# Shaping a nanobody against ribose 1,5-bisphosphokinase

Target, ribose 1,5-bisphosphokinase from Gammaproteobacteria (possibly a single domain): MSKGYSFDVNGVVNAAPKADKPGQLYYVIGPSGAGKDSIISALREQFVEDLVVAHRYITRAADAGGENHVELSDDEFFIRYSRNMFAMSWQAHGMSYGIGQEVYQWMDAGLSVVVNGSRAYLDAARELFGERLVPVVVSVTP

Starting nanobody (VHH): QVQLVESGGGLVQAGGSLRLSCAASGSDLSGYIMGWYRQAPGKQRELVAAINSKDRTIYADSVKGRFTLSRDNAKNTVYLQMNSLKPEDTAVYYCNVSEDGNYWGQGTQVTVSS

The predicted pose of the binder on its target:
């Protein structure tokens, strides 16, 4: 399922992905400030009873607005990174981002997982998850 | 756009030493976590050592005390000094950074003969 889907930030996607397979990873990408968190919440409500949203672990203050993430200090992030506790990790805009290893166990248990991802990391994520990764592109229309 | 080039691999007898280098271009990586990984035939790629933006280092238990990771920010390069090498250290060694994207070098072979 490499083709992915598009979502309009003002509504649900034209041809929404159907949750016809358990254990998929929905990798959500889009422009900064495109309301990805709102779309992720809508996906949780609209597509699968067994859909869970993975928190990102970020070295950004949790009260900085936008996303409701798990804040980690630089030191705690590095310890977890060094212990292979992230399935995916990247660094951007002076901050570090991680998705925890628990997504593998959730997917193996049949849950579908939504991840707020980075467009630049998408190719790496495809290599890690193969056919189980479904890209979801979020866009903004006037 | 980031390119990583590993060098310094080769054949060495057990107990010997090698120094691996990873030269980066395309971005200044001094503020990023960089890591050395290795993959032996038939095994999963594993973290060997990593260095963060504050130059703190972490090592896999199997190499701790024998390997030393350092960074030269002026040269945009990280080094892995490998001492007291064992045959179990034989692998392709890869340098990695996840600077918005995920970047790997092509790898350098290290072979430790008994």
């Amino acid at each position: 399922m490499s083709k992915g889907y598009s979502f309009d930030v003002n509504g649900v996607v034209n041809a929404a992905p159907k949750a016809d397979k358990p254990g998929q990873l929905y990798y959500v990408i889009g422009p900064s400030g495109a309301g990805k968190d709102s779309i992720i919440s809508a996906l949780r409500e609209q597509f699968v009873e067994d859909l869970v949203v993975a928190h990102r672990y970020i070295t950004r203050a949790a009260d900085a607005g936008g996303e409701n993430h798990v804040e980690l200090s630089d030191d705690e992030f590095f310890i977890r990174y060094s212990r292979n506790m992230f399935a995916m990790s990247w660094q951007a805009h002076g901050m570090s981002y991680g998705i925890g290893q628990e997504v593998y166990q959730w997917m193996d248990a049949g849950l579908s997982v939504v991840v707020n991802g980075s467009r630049a990391y998408l190719d790496a994520a495809r290599e890690l998850f193969g056919e189980r990764l479904v890209p979801v592109v979020v866009s903004v229309t006037p | 756009q980031v390119q990583l080039v590993e060098s310094g691999g080769g054949l060495v007898q057990a107990g010997g030493s090698l120094r691996l280098s990873c030269a980066a271009s395309g971005s200044d990586l001094s503020g990023y976590i960089m890591g050395w990984y290795r993959q032996a035939p038939g095994k999963q790629r594993e973290l060997v050592a990593a260095i963060n933006s504050k130059d703190r280092t972490i090592y896999a238990d199997s190499v701790k005390g024998r390997f030393t990771l350092s960074r030269d920010n002026a040269k945009n390069t990280v080094y892995l000094q490998m001492n007291s090498l064992k045959p179990e250290d034989t692998a392709v060694y890869y340098c990695n950074v996840s600077e918005d994207g995920n970047y790997w070098g092509q790898g350098t072979q290290v072979t430790v003969s008994s």

The site on the target had three parts: a helical face running from Asp74 to Ser82, a strand comprising Ser89, Trp90 and Gln91, and a helical patch formed by Ala120, Tyr121 and Ala124. In the starting complex, the nanobody's CDR1, CDR2 and nearby framework covered the helical face, with its aromatic Phe77, Phe78 and Tyr81. CDR3 lay along the strand, hydrogen bonded to the backbone of target Gln91, and reached the patch beyond.

Residues are numbered sequentially along each chain, not by an antibody scheme. All structures and outcomes described here were computed, and none was confirmed by experiment. Each design was made from the best one so far, called the working design, and compared with it.

## The CDR1 margin and the CDR3 loop

The first design carried G31R in CDR1 and ranked about the same as the starting nanobody. Gly31 had only grazed target Gln91, and the arginine found no lasting partner. Elsewhere, binder Asp61 gained a salt bridge to target Arg83, while binder Ser98 lost its contacts with target Ser89 and Trp90. The substitution was not kept.

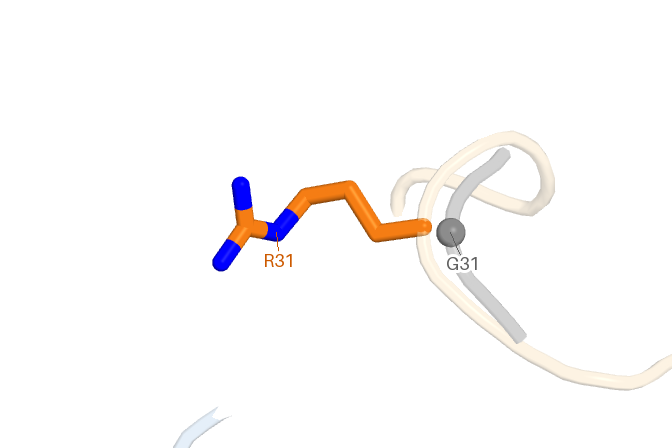
The G31R substitution, with the old residue in gray and the new side chain in orange; target residues, blue in other close-ups, are too distant to be drawn. The close-ups each come from a single predicted structure, whose polar contacts are dashed; the text goes by what most predictions agree on, which may be fewer bonds.

The double substitution E99F/G101T in CDR3 was predicted to stabilize the complex. Glu99 had made little contact with target Gln91, whereas Phe99 formed a main-chain hydrogen bond with it. Thr101 rested against target Tyr121, which Gly101 had hardly reached. Binder Ser98 gained a hydrogen bond to target Gln91 but lost its contacts with Ser89 and Trp90, and binder Ile33 lost its bond to Gln91. The loop may have settled more favorably along the strand, although neither substitution could be credited alone. Both entered the working design.

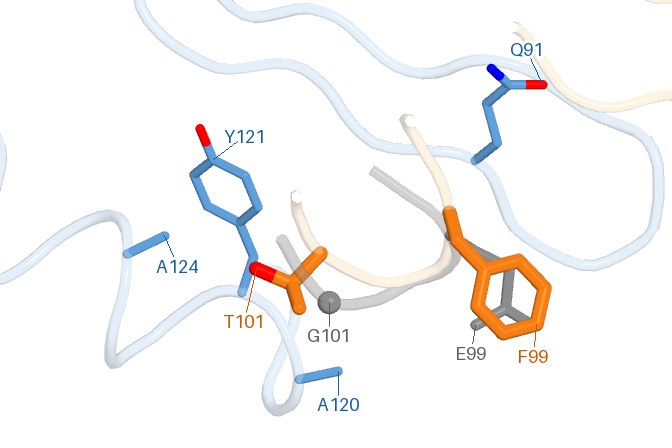
E99F/G101T, shown with target Gln91, Ala120, Tyr121 and Ala124.

With K54V/T101P, the design ranked far worse. Binder Lys54 had formed a salt bridge with target Asp74, and Thr101 had lain against target Tyr121, but the new complex could not be modelled reliably. Valine cannot pair with a carboxylate, and proline restricts the backbone and removes its amide hydrogen. Either change, or both, could have been responsible, and the pair was discarded.

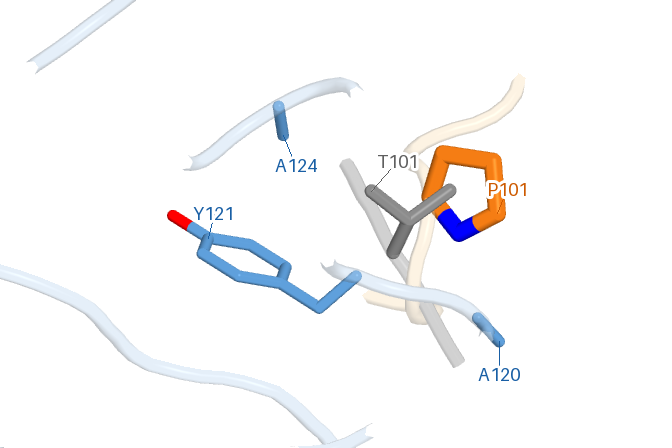
T101P, shown with target Ala120, Tyr121 and Ala124.

Predicted affinity was lower after S98G. Ser98 had made a backbone hydrogen bond with target Gln91, which the glycine scarcely touched. Binder Ile33 regained its bond to Gln91, but Phe99 lost its own, and Thr101 left target Tyr121. Because glycine has no side chain and allows more backbone conformations, it may have loosened this whole stretch of CDR3. The working design kept Ser98.

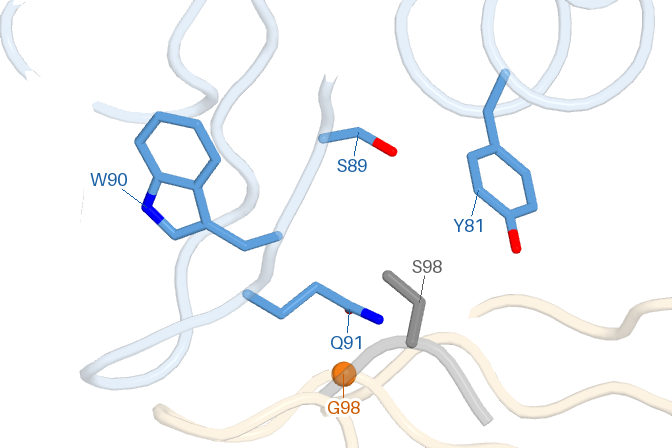
S98G beside target Tyr81, Ser89, Trp90 and Gln91.

## The helical face and the adjoining strand

The CDR1 substitution I33V was expected to reduce affinity greatly and was rejected. Ile33 had contacted target Phe77, Phe78, Tyr81 and Gln91, bridging the helix and the strand. No dependable placement of the nanobody emerged with valine, so its contacts could not be examined. Valine is only one carbon smaller, which suggested that this aromatic cluster needed the full reach of isoleucine.

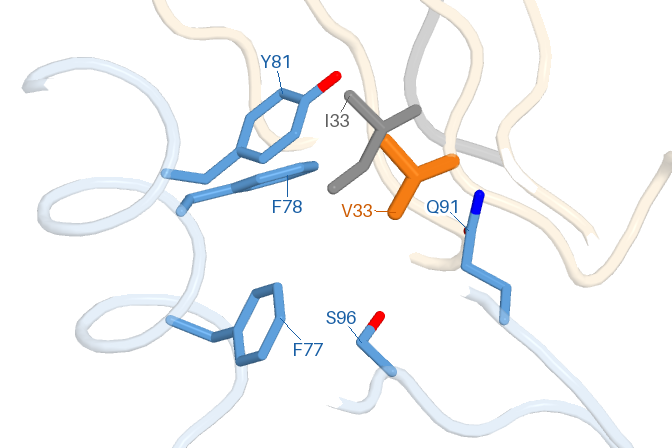
I33V among target Phe77, Phe78, Tyr81 and Gln91.

The design carrying D100E was predicted to bind more tightly. Glu100 preserved the main-chain hydrogen bond to target Gln91 but gave up the aspartate's contact with Ala120. Around it, binder Thr101 gained a hydrogen bond to the backbone of target Ala120, Ile33 recovered its bond to Gln91, and Ser98 now paired with Gln91 backbone to backbone. Binder Lys64 moved away from the like-charged target Arg83, while binder Asn96 lost a bond to target Tyr81. Since the substitution conserved charge, the benefit plausibly came from these surrounding adjustments. Glu100 was carried forward.

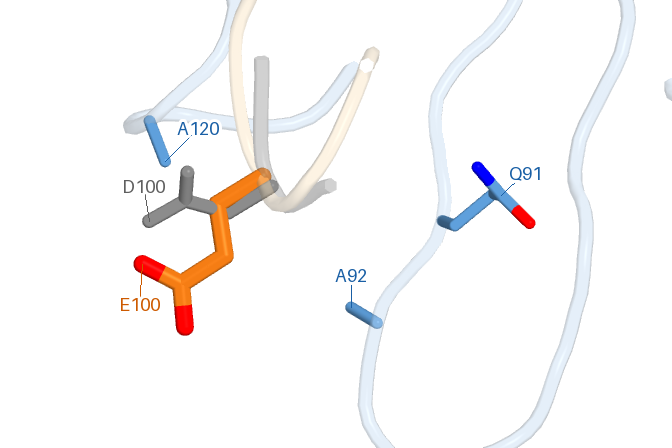
D100E with target Gln91, Ala92 and Ala120.

K54H, in CDR2, left predicted affinity essentially unchanged. The lysine's salt bridge to target Asp74 gave way to simple contact between the histidine and the same residue. Exposed ion pairs often contribute little because water competes for both partners, and this one appeared dispensable. Lys54 remained in the working design.

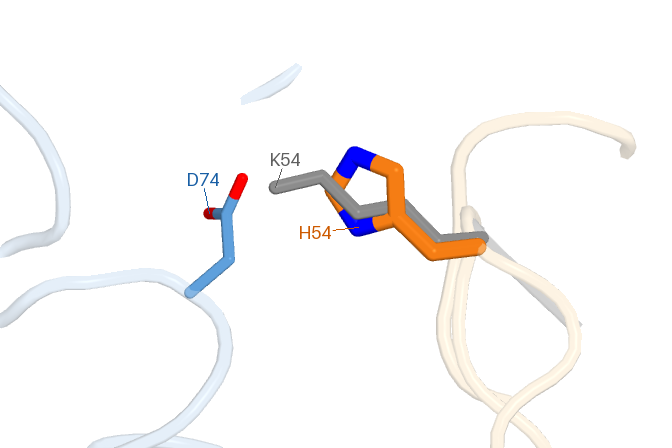
K54H next to target Asp74.

S98L was expected to enhance affinity. Where serine had offered a main-chain hydrogen bond to target Gln91, leucine fitted against Phe77, Tyr81, Ser89, Trp90 and Gln91. Binder Phe99 and Asn96 regained their bonds to target Gln91 and Tyr81, respectively. On the other hand, binder Thr101 and Asn102 lost contacts with the patch around target Tyr121, and Lys64 again approached target Arg83. Burying a nonpolar side chain between helix and strand probably outweighed these costs, and Leu98 joined the working design.

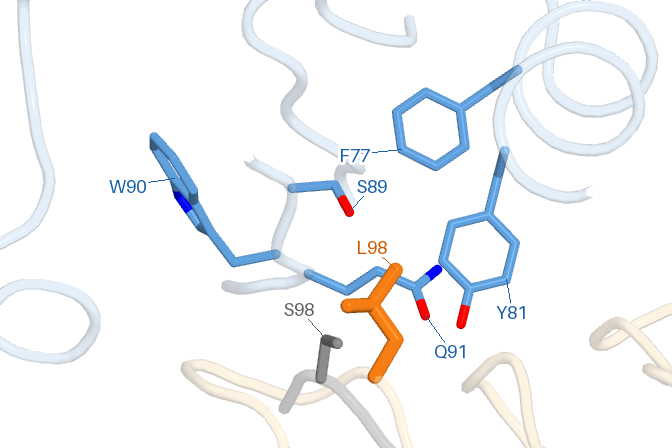
S98L among target Phe77, Tyr81, Ser89, Trp90 and Gln91.

The L98M design ranked level with the working design. Methionine touched the same target residues as leucine, consistent with a pocket that accepted either of these similarly sized nonpolar chains. Binder Asn102 gained a hydrogen bond to target Tyr121, while binder Asn96 lost one to target Tyr81. Leucine was retained.

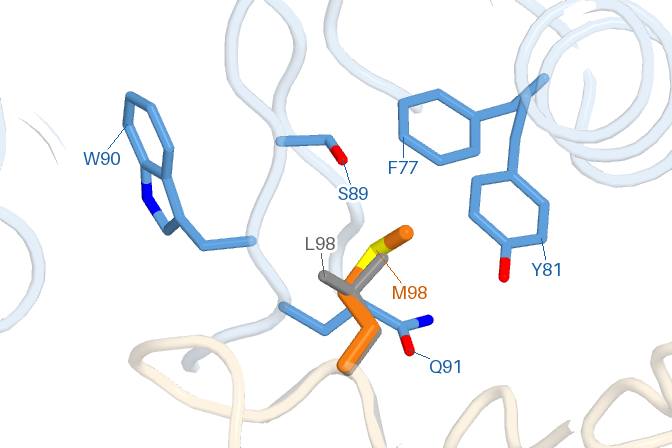
L98M with target Phe77, Tyr81 and the strand residues Ser89 to Gln91.

G31S had no appreciable effect on the predicted stability of the complex. Like glycine, serine merely brushed target Gln91, and its hydroxyl group gained no hydrogen bond across the interface. Gly31 stayed.

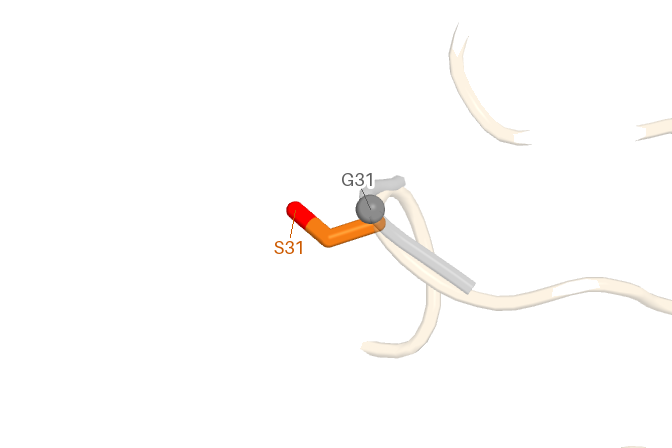
G31S, with no target residue near enough to be shown.

L98H was predicted to destabilize the complex and was not adopted. Histidine reached the same target residues as leucine and added hydrogen bonds to Ser89, Gln91 and the backbone of Ser89 and Trp90. The contacts alone therefore did not explain the result. A likely reason was that a polar ring must shed water to enter an aromatic pocket, a cost that new hydrogen bonds do not always repay. Its flat, rigid shape may also have fitted less well.

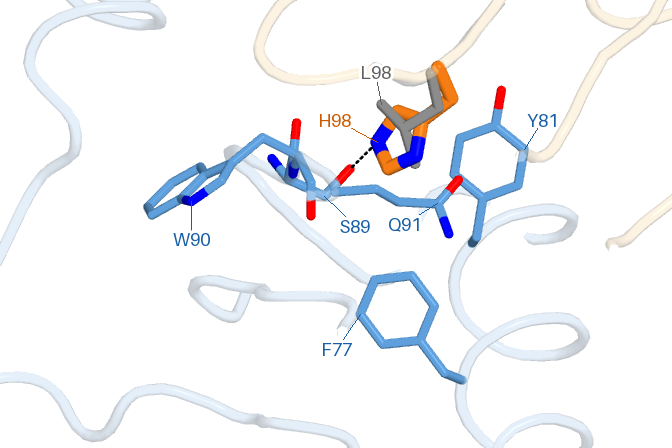
L98H surrounded by target Phe77, Tyr81, Ser89, Trp90 and Gln91.

## The surface around target Phe78

The nanobody with A50Y in CDR2 was predicted to bind more weakly. Ala50 had touched only target Phe78 in the working design, whereas tyrosine extended to Tyr81 and Ser82 as well. The hydrogen bond from binder Tyr37 to target Tyr81 disappeared. Despite its broader contact, the ring may have been too bulky or rigid for the space, and the substitution was set aside.

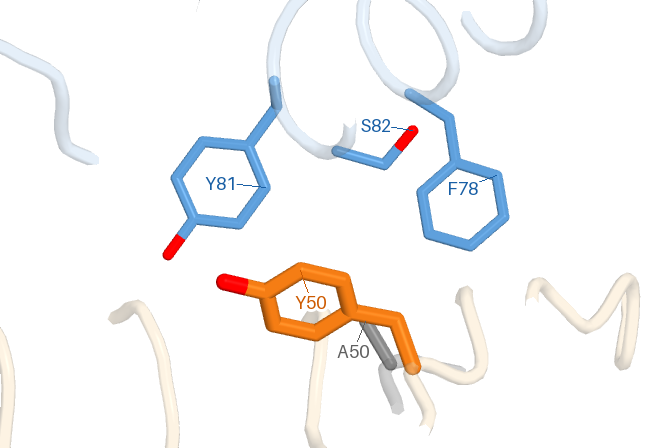
A50Y facing target Phe78, Tyr81 and Ser82.

Predicted affinity was far lower with I33P. Isoleucine had nestled among target Phe77, Phe78 and Tyr81 and made a backbone hydrogen bond to Gln91, while proline kept only glancing contact with Phe78 and Gln91. The disturbance spread: binder Ile58 left target Ile79 and Ser82, and Tyr37 lost its bond to target Tyr81, although a few new contacts formed elsewhere. Proline's short ring and missing amide hydrogen probably both contributed. Ile33 was preserved.

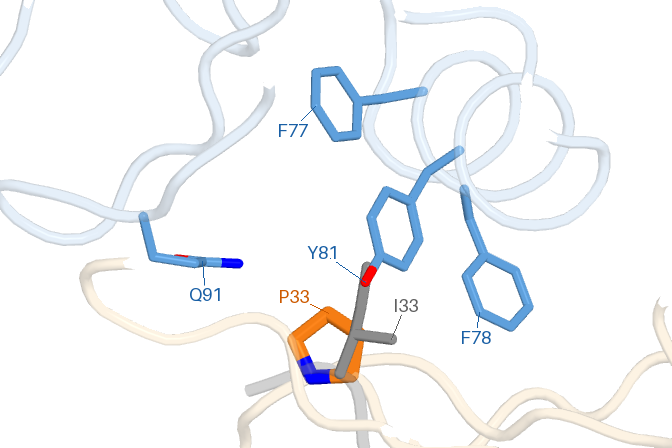
I33P with target Phe77, Phe78, Tyr81 and Gln91.

A50L ranked better and became the working design. Leucine extended the alanine's contact with target Phe78 to Tyr81 and Ser82, and the close approach of binder Lys64 to target Arg83 was relieved. Binder Tyr37 and Asn96 both lost their hydrogen bonds to target Tyr81, so loss of the Tyr37 bond was unlikely to be the whole explanation for A50Y. Leucine and tyrosine reached the same residues, but the smaller aliphatic chain presumably did so with less strain.

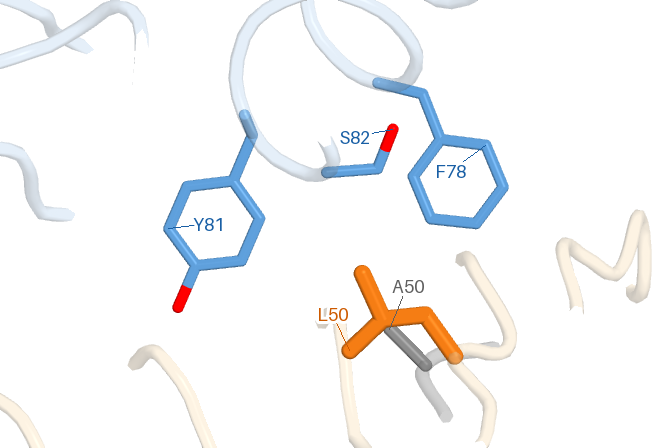
A50L facing target Phe78, Tyr81 and Ser82.

Enlarging the same residue with L50W was predicted to destabilize the complex severely. Tryptophan still contacted target Phe78, Tyr81 and Ser82, but binder Leu98 no longer reached target Phe77. The large indole may have propped the surfaces apart at the expense of the neighboring pocket, in keeping with the result for tyrosine. Leu50 was kept.

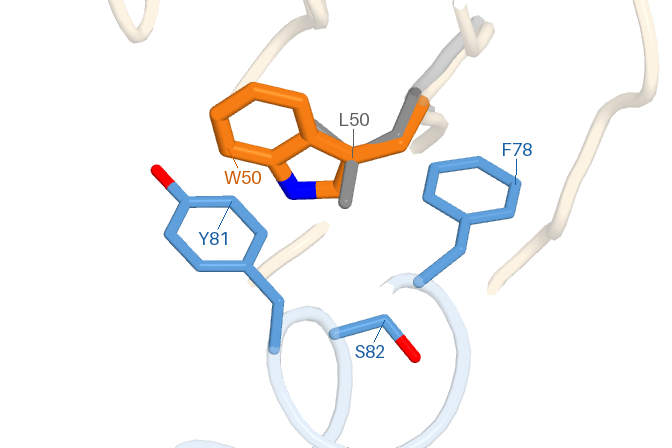
L50W beside target Phe78, Tyr81 and Ser82.

## The patch around target Tyr121 and the CDR1 margin

T101I made little difference to the ranking. In this working design, Thr101 only skimmed target Ala120, Tyr121 and Ala124, while isoleucine settled against Tyr121. Added nonpolar contact apparently counted for little at this edge of the site, and threonine stayed.

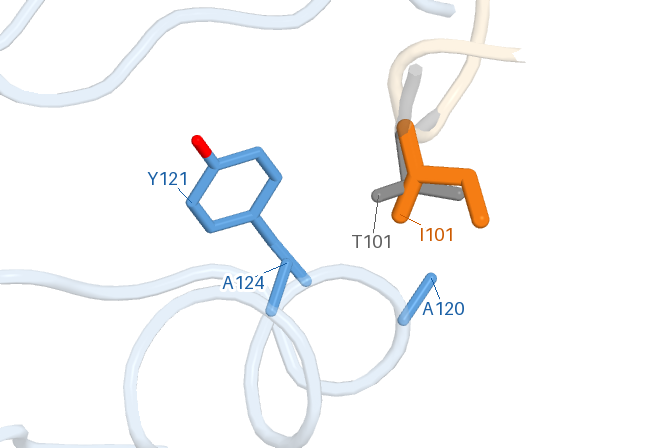
T101I near target Ala120, Tyr121 and Ala124.

After the reversion E100D, predicted affinity was about the same, so Glu100 remained. Both residues contacted target Ala120. Aspartate lost the main-chain hydrogen bond to target Gln91, while binder Thr101 gained contact with target Tyr121. The earlier advantage of glutamate thus seemed to depend on its surroundings, which by now included Leu98 and Leu50.

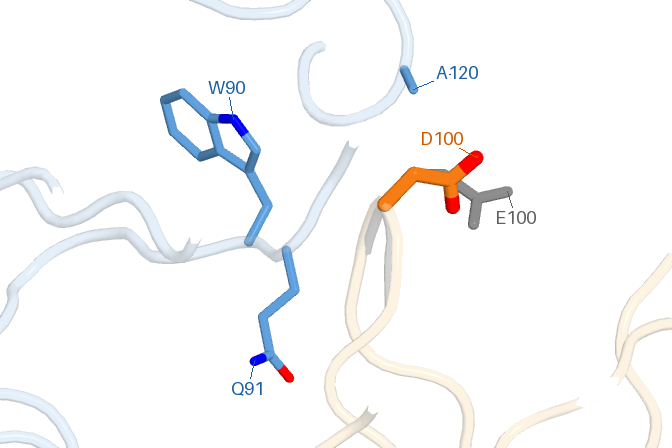
E100D with target Trp90, Gln91 and Ala120.

G31A was expected neither to enhance nor to reduce affinity noticeably. Alanine, like glycine, made only a passing contact with target Gln91, so its methyl group seemingly had nothing to fill. It was not carried forward.

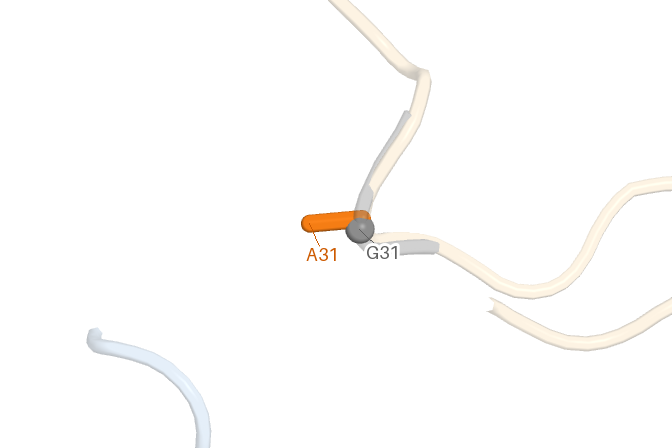
G31A, with no target residue close enough to appear.

## The assembled interface

The best design overall carried A50L/S98L/E99F/D100E/G101T. It ranked far better than the starting nanobody, and its interface was predicted with confidence.

Final nanobody: QVQLVESGGGLVQAGGSLRLSCAASGSDLSGYIMGWYRQAPGKQRELVALINSKDRTIYADSVKGRFTLSRDNAKNTVYLQMNSLKPEDTAVYYCNVLFETNYWGQGTQVTVSS

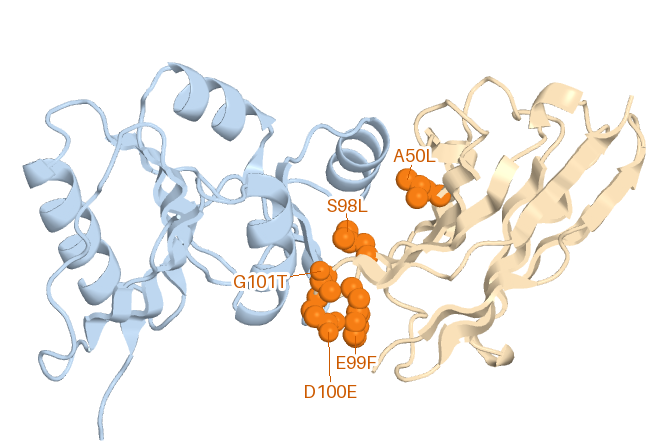
The whole final complex, with the target in pale blue, the nanobody in pale orange and the side chains that differ from the start as orange spheres.

The predictions favored, above all, well-fitted aliphatic side chains against the target's Phe77, Phe78 and Tyr81. Binder position 33 needed isoleucine among the residues tried. Position 98 did best with leucine or methionine between helix and strand, and position 50 preferred leucine to both alanine and the aromatic residues tested. Binder Leu47, Asn52 and Ile58, which were never varied, completed the modelled cover of the helical face.

Along the strand, the favored arrangement held target Gln91 through backbone hydrogen bonds from binder Ile33, Phe99 and Glu100, with either acidic residue acceptable at position 100 in the final setting. At the rim, binder Lys54 and Arg56 paired with target Asp74 and Asp75, although histidine served about as well at 54. Position 31 was indifferent to every replacement tried, and position 101 accepted threonine or isoleucine.

The predictions disfavored valine or proline at binder position 33, glycine or histidine at 98, tyrosine or tryptophan at 50, and the combination K54V/T101P. Extra contacts and hydrogen bonds did not reliably raise predicted affinity. What the predictions favored was nonpolar side chains large enough to fill the spaces around the target's aromatic residues without crowding them.